The target is a nucleotide kinase from Bacillota, or possibly one domain of it: MHIFLTGEIQVGKSTIVDKALALCQVTYAGFRTYFGPDRGSPNRRLYLAAASGEKVYQEENSVVHFSENSPPQVFTERFDGYGAELVRCAGNQAQLIVMDECGSLEREALVFQQEILAAIEGPVPILGVIKQASSGWTDRIRCHPKVKLVSVCRENRDALPHIIALYLQQCL

The starting design is a 69-residue minibinder: MTKEELKQFFLDMLDIVMEKNKERLNKALAKLKKALKKKIAGPNITEARKKAAEALLEQAKEFDKKVNQ

In silico complex, binder last:
């Protein structure tokens, strides 16, 4: 059974993941996405990197460029290359696969999506995040029988890391 | 209290938290703590399993404090 968080933008979904991981002693792999030093700019970059380790802000791991006056530029080939590799290898590297965040930006990254869906069918538990304002390929995650979807709100977010950490410890 | 029963218990607690039902959450935590104390006191538990149950009990107590402050 996999746990995927959803909920409003900036409700703290990634913080819940980080806190849950700090409360249990499981090894983890997979991916995370994050903004860089330019996060306050309308011309900011979203990065994708390994879930464990230091945040990296390189051209090679930049997957989306946001612009004030045009649609986001999505580097689908970076999702399908580096992103897919992180997912494909994750189950052999760790007790837990982190997937923070799945959303609409990678909707054309079919290799990345296929690796995520294959990991969901696999034996290694997943702790993931799905962008609430997404549909299409992410509905295949939400509706998957192995996925427990958890809606995060301000009233429940403080309790969730503890429950999730306890559940993850029982998977081992 | 099997490993699968514990996993299902914590999955059910996620539902209880999403429903914002604090009374059900407190009852579920009380049942968990009682079951763990009974397991720790049991005559046939290995030392490794006892330590694991004690660690889980302490985590449940800490969570209980955070929910009820």

The site centers on a target helix running from Asp158 to Gln170, which presents Ala159, Ile163, Leu166 and Tyr167. Beside it lie strands bearing the target's Ile3, Lys148 and Val150, and a loop with Glu155 and Asn156. The binder meets this surface mainly through its first and third helices. All structures and binding effects described here are computed, not measured. Each mutant is compared with the working design, the best found up to that point.

Consider F10E, which is predicted to worsen binding greatly. The binder's Phe10, in the first helix, rests against the target's Leu166, Tyr167 and Gln170. With glutamate there, the model cannot place the binder reliably. The likely cost is that of exchanging a broad nonpolar ring for a charge that prefers water.

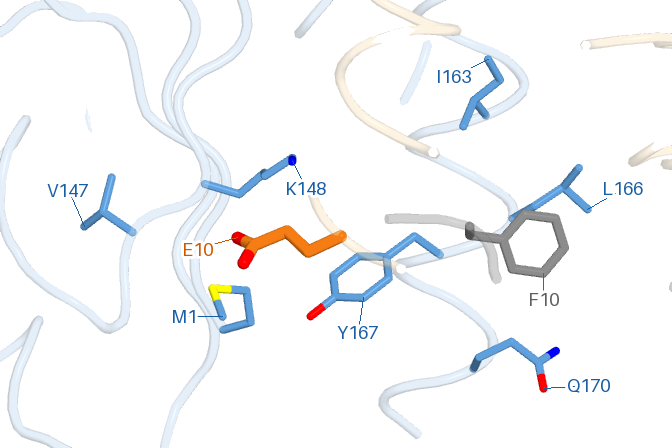
F10E overlaid on the earlier design's pose near the target's Leu166, Tyr167 and Gln170, with the old side chain gray, the new one orange and target residues blue. The close-ups each come from a single predicted structure, whose polar contacts are dashed; only those that persist from model to model count as bonds in the text.

By the model's reckoning, the V17N mutant is a weaker binder than the working design. Val17, further along the same binder helix, touches the target's Asn156, Leu160 and Ile163. Asparagine is similar in size but polar, and leaves the binding pose uncertain. Its amide is probably a poor partner for the aliphatic side chains of this patch.

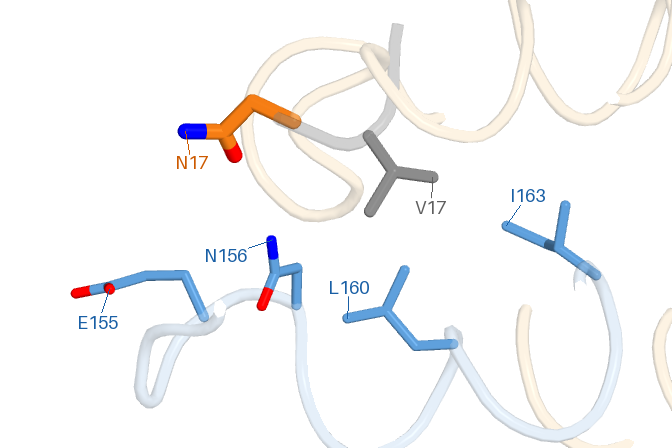
V17N with the target's Glu155, Asn156, Leu160 and Ile163.

The K3F mutant is classed as affinity-enhancing in the prediction. Near the binder's N-terminus, Lys3 touches the target's Cys171 and hydrogen-bonds to the backbone of Leu172. Phenylalanine gives up both and only grazes the target's Gln170, while the binder's Leu56 loosens from the target's Leu166. These contacts do not explain the gain. K3F is carried into the working design.

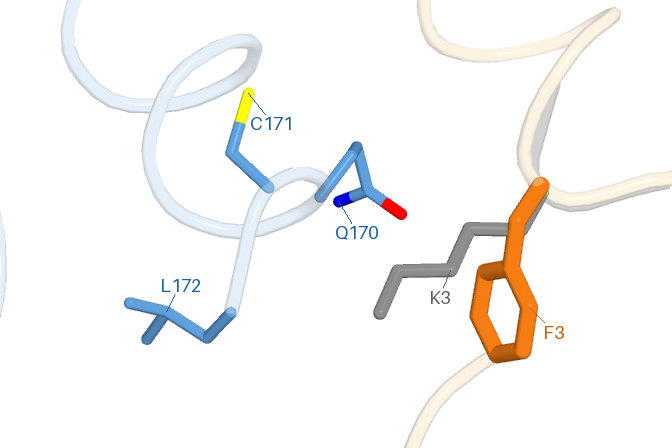
K3F with the target's Gln170, Cys171 and Leu172.

What happens to predicted binding with L56M is that it stays about level. Leu56, in the binder's third helix, now only brushes the target's Leu166 and Gln170, and methionine does the same. One nonpolar side chain apparently substitutes for another at this loose margin, although the binder's Lys20 loses its salt bridge to the target's Glu155. Leucine is kept.

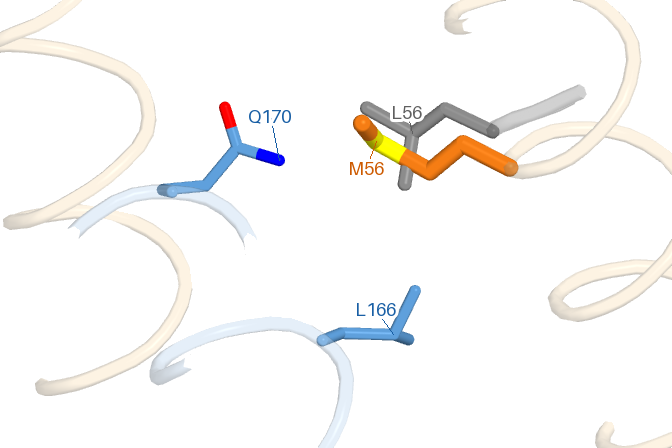
L56M with the target's Leu166 and Gln170.

Consider L14F, which tends to worsen binding in the model. The binder's Leu14, midway along the first helix, contacts the target's Ile163. Phenylalanine also reaches the target's Ile3, Lys148, Val150, Leu160 and Ile164, but the binder's Lys7 comes away from the target's Tyr167 and Cys171. The larger ring may disturb the seating of the helix, so wider contact need not mean better fit.

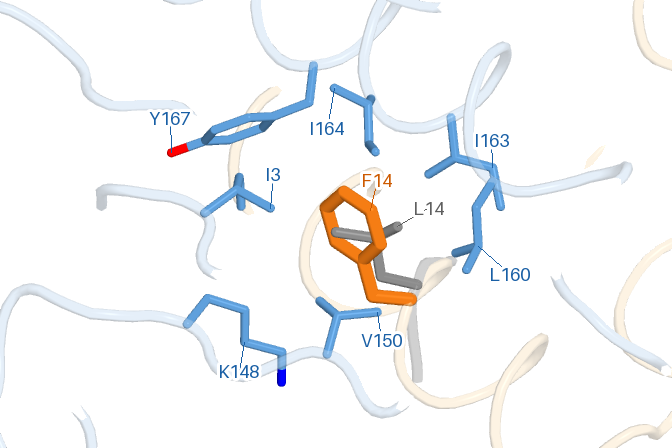
L14F among the target's Ile3, Lys148, Val150, Leu160, Ile163 and Ile164.

The model reckons L56Y a much weaker binder than the working design. Where the binder's leucine skims the surface, tyrosine presses against the target's Leu166, Gln169 and Gln170 and hydrogen-bonds to the backbone of Gln169. The binder's Gln59 also gains a hydrogen bond to the backbone of the target's Leu23. Such gains leave the loss unexplained, though a margin that accepts flexible methionine may be strained by a rigid ring.

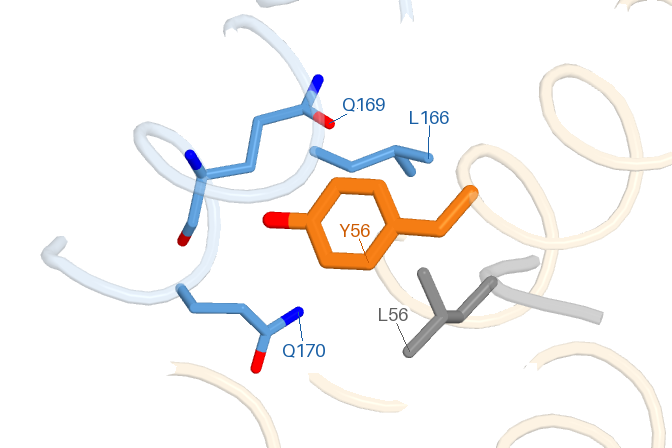
L56Y with the target's Leu166, Gln169 and Gln170.

For V17M, the computed classification is strongly affinity-enhancing. Like valine, methionine lies against the target's Ala159, Leu160 and Ile163, although it lets go of Asn156. Packing spreads around it: the binder's Phe10 reaches the target's Ile163, Leu14 reaches Val150, and Leu56 regains Leu166. An unbranched nonpolar chain plausibly molds to this patch while suiting a helix better than valine or asparagine does. V17M joins the working design.

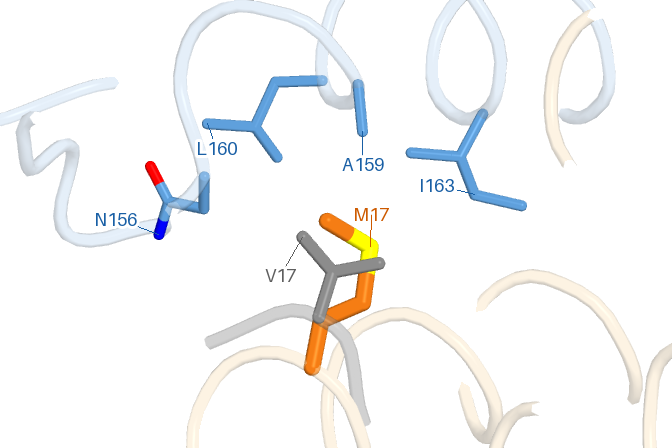
V17M with the target's Asn156, Ala159, Leu160 and Ile163.

With F10I, predicted binding stays roughly where it is. Isoleucine preserves the ring's contacts with the target's Leu166, Tyr167 and Gln170 but loses Ile163, as does the binder's Met17. Set beside the glutamate mutant, this suggests that position 10 needs nonpolar bulk more than aromaticity. The working design retains phenylalanine.

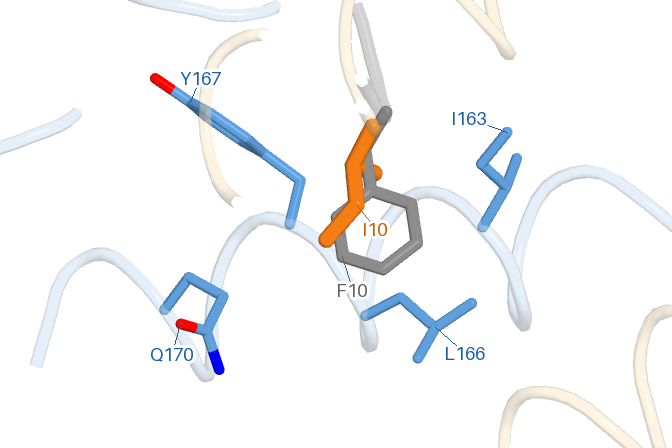
F10I with the target's Ile163, Leu166, Tyr167 and Gln170.

Consider D15E, which is expected to worsen binding sharply. Asp15, in the binder's first helix, forms a salt bridge with the target's Lys148, and glutamate forms it too. The contacts therefore offer no explanation. The extra methylene might make the pairing less favorable in geometry or more costly to hold still.

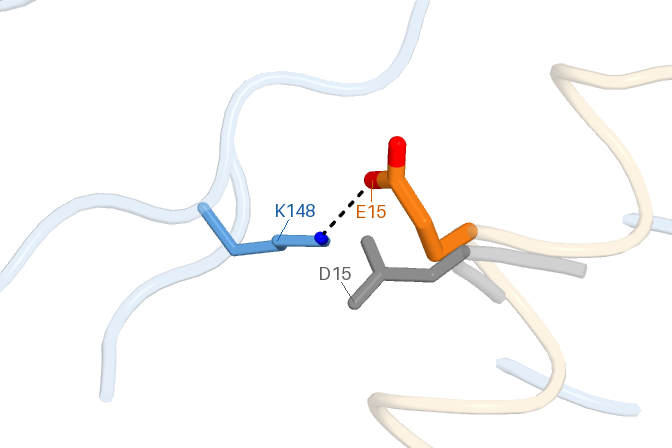
D15E with the target's Lys148.

By the model's estimate, the M18F mutant binds far more weakly than the working design. The binder's Met18, near the end of the first helix, leans on the target's strand at Val150. With phenylalanine, no dependable pose emerges. Both residues are hydrophobic, so the difficulty is probably shape: a flat ring cannot bend along the strand as methionine can.

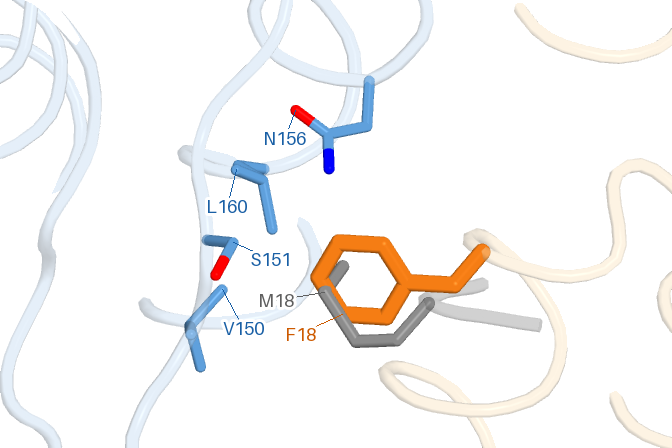
M18F with the target's Val150, Ser151, Asn156 and Leu160.

The prediction puts K7F in the strongly affinity-reducing class. The binder's Lys7, early in the first helix, lies along the target's Tyr167, Gln170 and Cys171, much as a nonpolar chain would. The mutant cannot be positioned with confidence, so there are no new contacts to interpret. The result speaks against the ring in this particular design without revealing why.

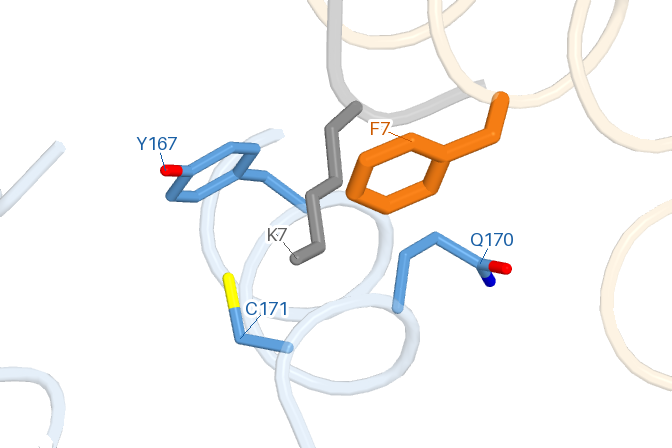
K7F overlaid on the earlier design's pose, with the target's Tyr167, Gln170 and Cys171.

What happens to computed binding with F63Q is that it falls steeply. Phe63, in the binder's third helix, covers the target's Ala159, His162 and Ile163. Glutamine keeps only a glancing contact with Ala159, and the binder's Lys66 loses touch with that residue. A narrower, polar side chain seems unable to replace the ring's cover over this part of the target helix.

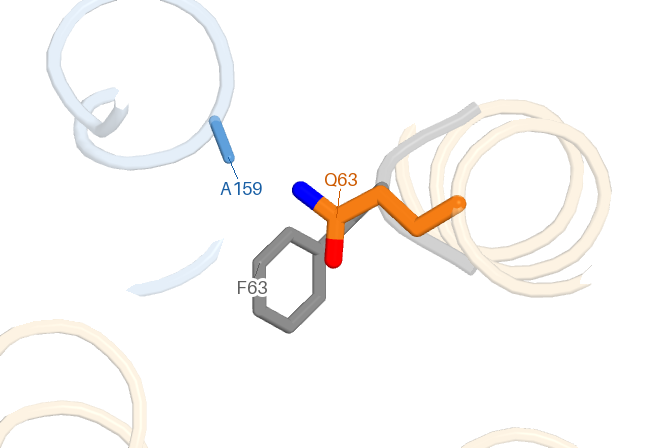
F63Q beside the target's Ala159, with the old binder overlaid on the new pose.

Consider L11D, which the model expects to weaken binding severely. Leu11, in the binder's first helix, nestles among the target's Met1, Lys148 and Tyr167. Aspartate leaves the pose in doubt. Although the lysine offers an opposite charge, the leucine probably serves to cover nonpolar surface, which a short carboxylate does poorly.

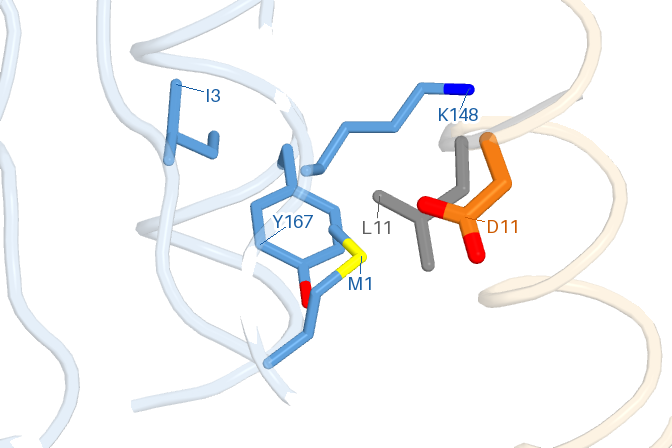
L11D with the target's Met1, Ile3, Lys148 and Tyr167.

As the model reckons it, L6V is a far weaker binder than the working design. Leucine and valine at this early first-helix position both contact the target's Gln170. Further away, the binder's Leu56 and Lys66 part from the target's Leu166 and Ala159, respectively, while Lys20 regains contact with Glu155. The local contact cannot account for the loss; shorter, β-branched valine may support the binder's helices less well.

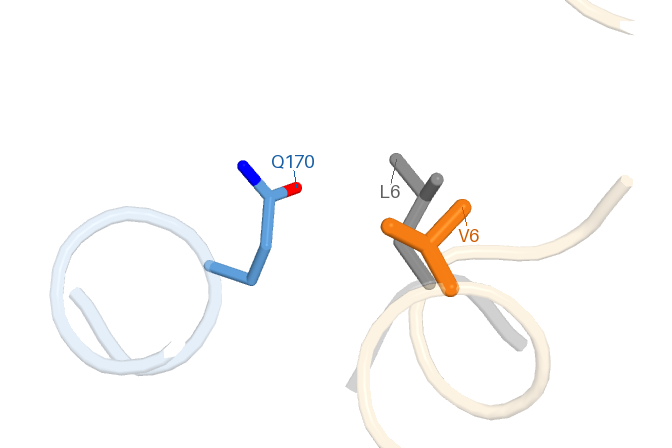
L6V with the target's Gln170.

The L25R mutant is classified by the calculation as affinity-enhancing. Leu25, in the binder's second helix, has no lasting contact with the target, whereas arginine forms a salt bridge with the target's Glu155. The binder's Met17 gains a backbone hydrogen bond to the target's Asn156, although Lys7 withdraws from Gln170 and Cys171, and Phe10 from Ile163. The long cationic side chain probably helps by securing the loop end of the site. L25R enters the working design.

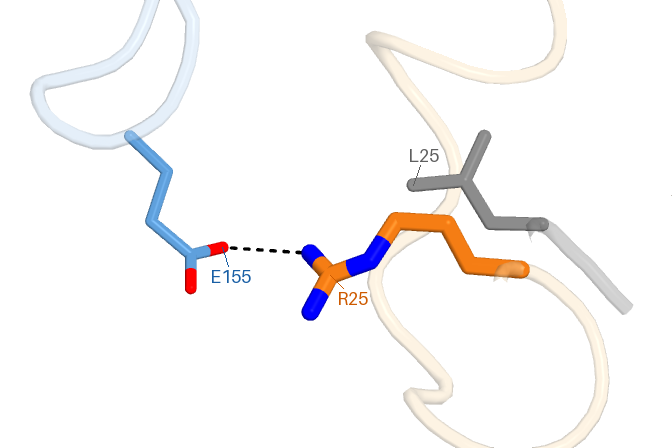
L25R beside the target's Glu155, with the old binder overlaid on the new pose.

With M17H, predicted binding goes down. Histidine keeps the backbone hydrogen bond to the target's Asn156 and still touches Ala159 and Ile163, but no longer reaches Leu160. The binder's Arg25 loses its salt bridge, and Leu14 leaves the target's Lys148 and Val150. As with asparagine, a polar group appears ill suited to this patch, and the disturbance extends to its neighbors.

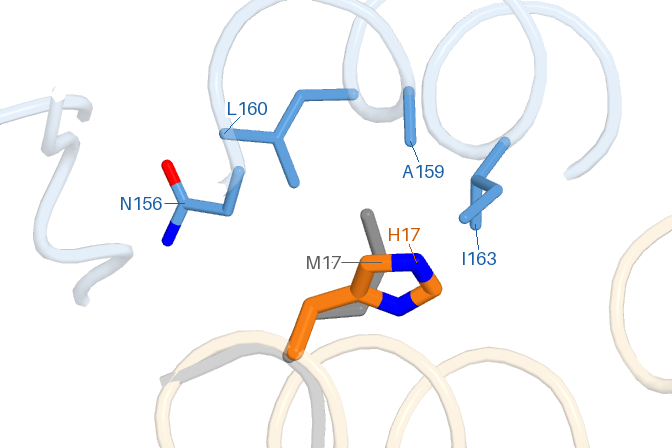
M17H with the target's Asn156, Ala159, Leu160 and Ile163.

Consider A52L, which tends to leave modelled binding about the same. Ala52, in the binder's third helix, scarcely reaches the target's Gln170, while leucine settles against both Gln169 and Gln170. The binder's Phe3 gains a backbone hydrogen bond to Gln170, but Lys7 loses the target's Tyr167. Covering these polar residues at the rim seems to bring little net benefit, and alanine stays.

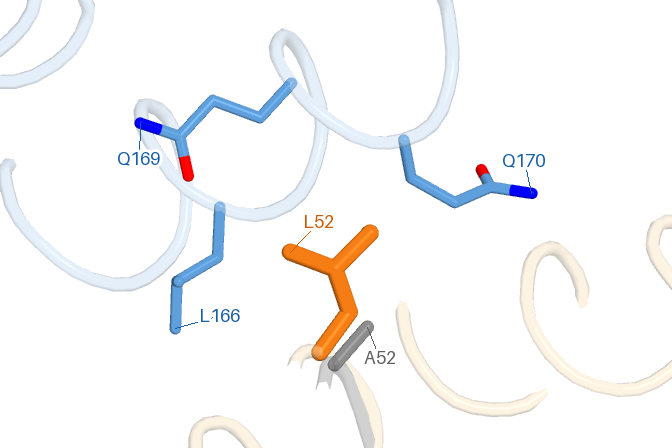
A52L with the target's Leu166, Gln169 and Gln170.

By the model's reckoning, K7F, made now in the design containing Arg25, is about as good a binder as the working design. Here the binder's Lys7 touches only the target's Tyr167, and phenylalanine adds Gln170 and Cys171. The contrast with its earlier steep loss suggests dependence on context, since L25R is the only difference between the backgrounds. Perhaps the salt bridge steadies the complex enough to tolerate the ring. Lysine is retained.

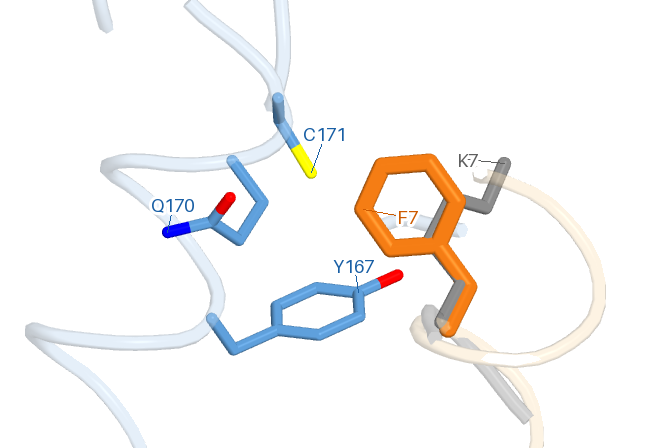
K7F with the target's Tyr167, Gln170 and Cys171.

The best design overall carries K3F/V17M/L25R and is predicted to bind far better than the start, with a confidently modelled interface: MTFEELKQFFLDMLDIMMEKNKERRNKALAKLKKALKKKIAGPNITEARKKAAEALLEQAKEFDKKVNQ

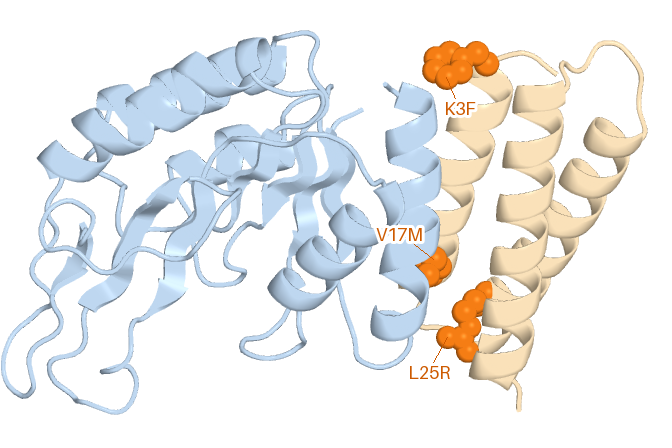
The whole final complex, with the target pale blue, the binder pale orange and the side chains that differ from the start as orange spheres.

For this target, the predictions favor a nonpolar helical face fitted against Ala159, Leu160, Ile163, Leu166, Tyr167 and the adjoining strands. On the binder, this means phenylalanine or isoleucine at position 10, leucine at 11 and 14, and flexible methionine at 17 and 18. They also favor leucine at 6 and phenylalanine at 3 and 63, although the benefit at 3 is unexplained and Phe63 ends up against the target's Asn156. Charge is favored at the border, with the binder's Asp15 paired to the target's Lys148 and Arg25 to Glu155.

The predictions argue against acidic residues at binder positions 10 and 11, polar ones at 17 and 63, and the aromatic rings tried at 14, 18 and 56. Even small changes, to valine at 6 or glutamate at 15, can be costly. Extra bulk at 7 or 52 brings no predicted gain. What the predictions reward is a side chain of suitable shape and polarity, even where a larger one would touch more of the target.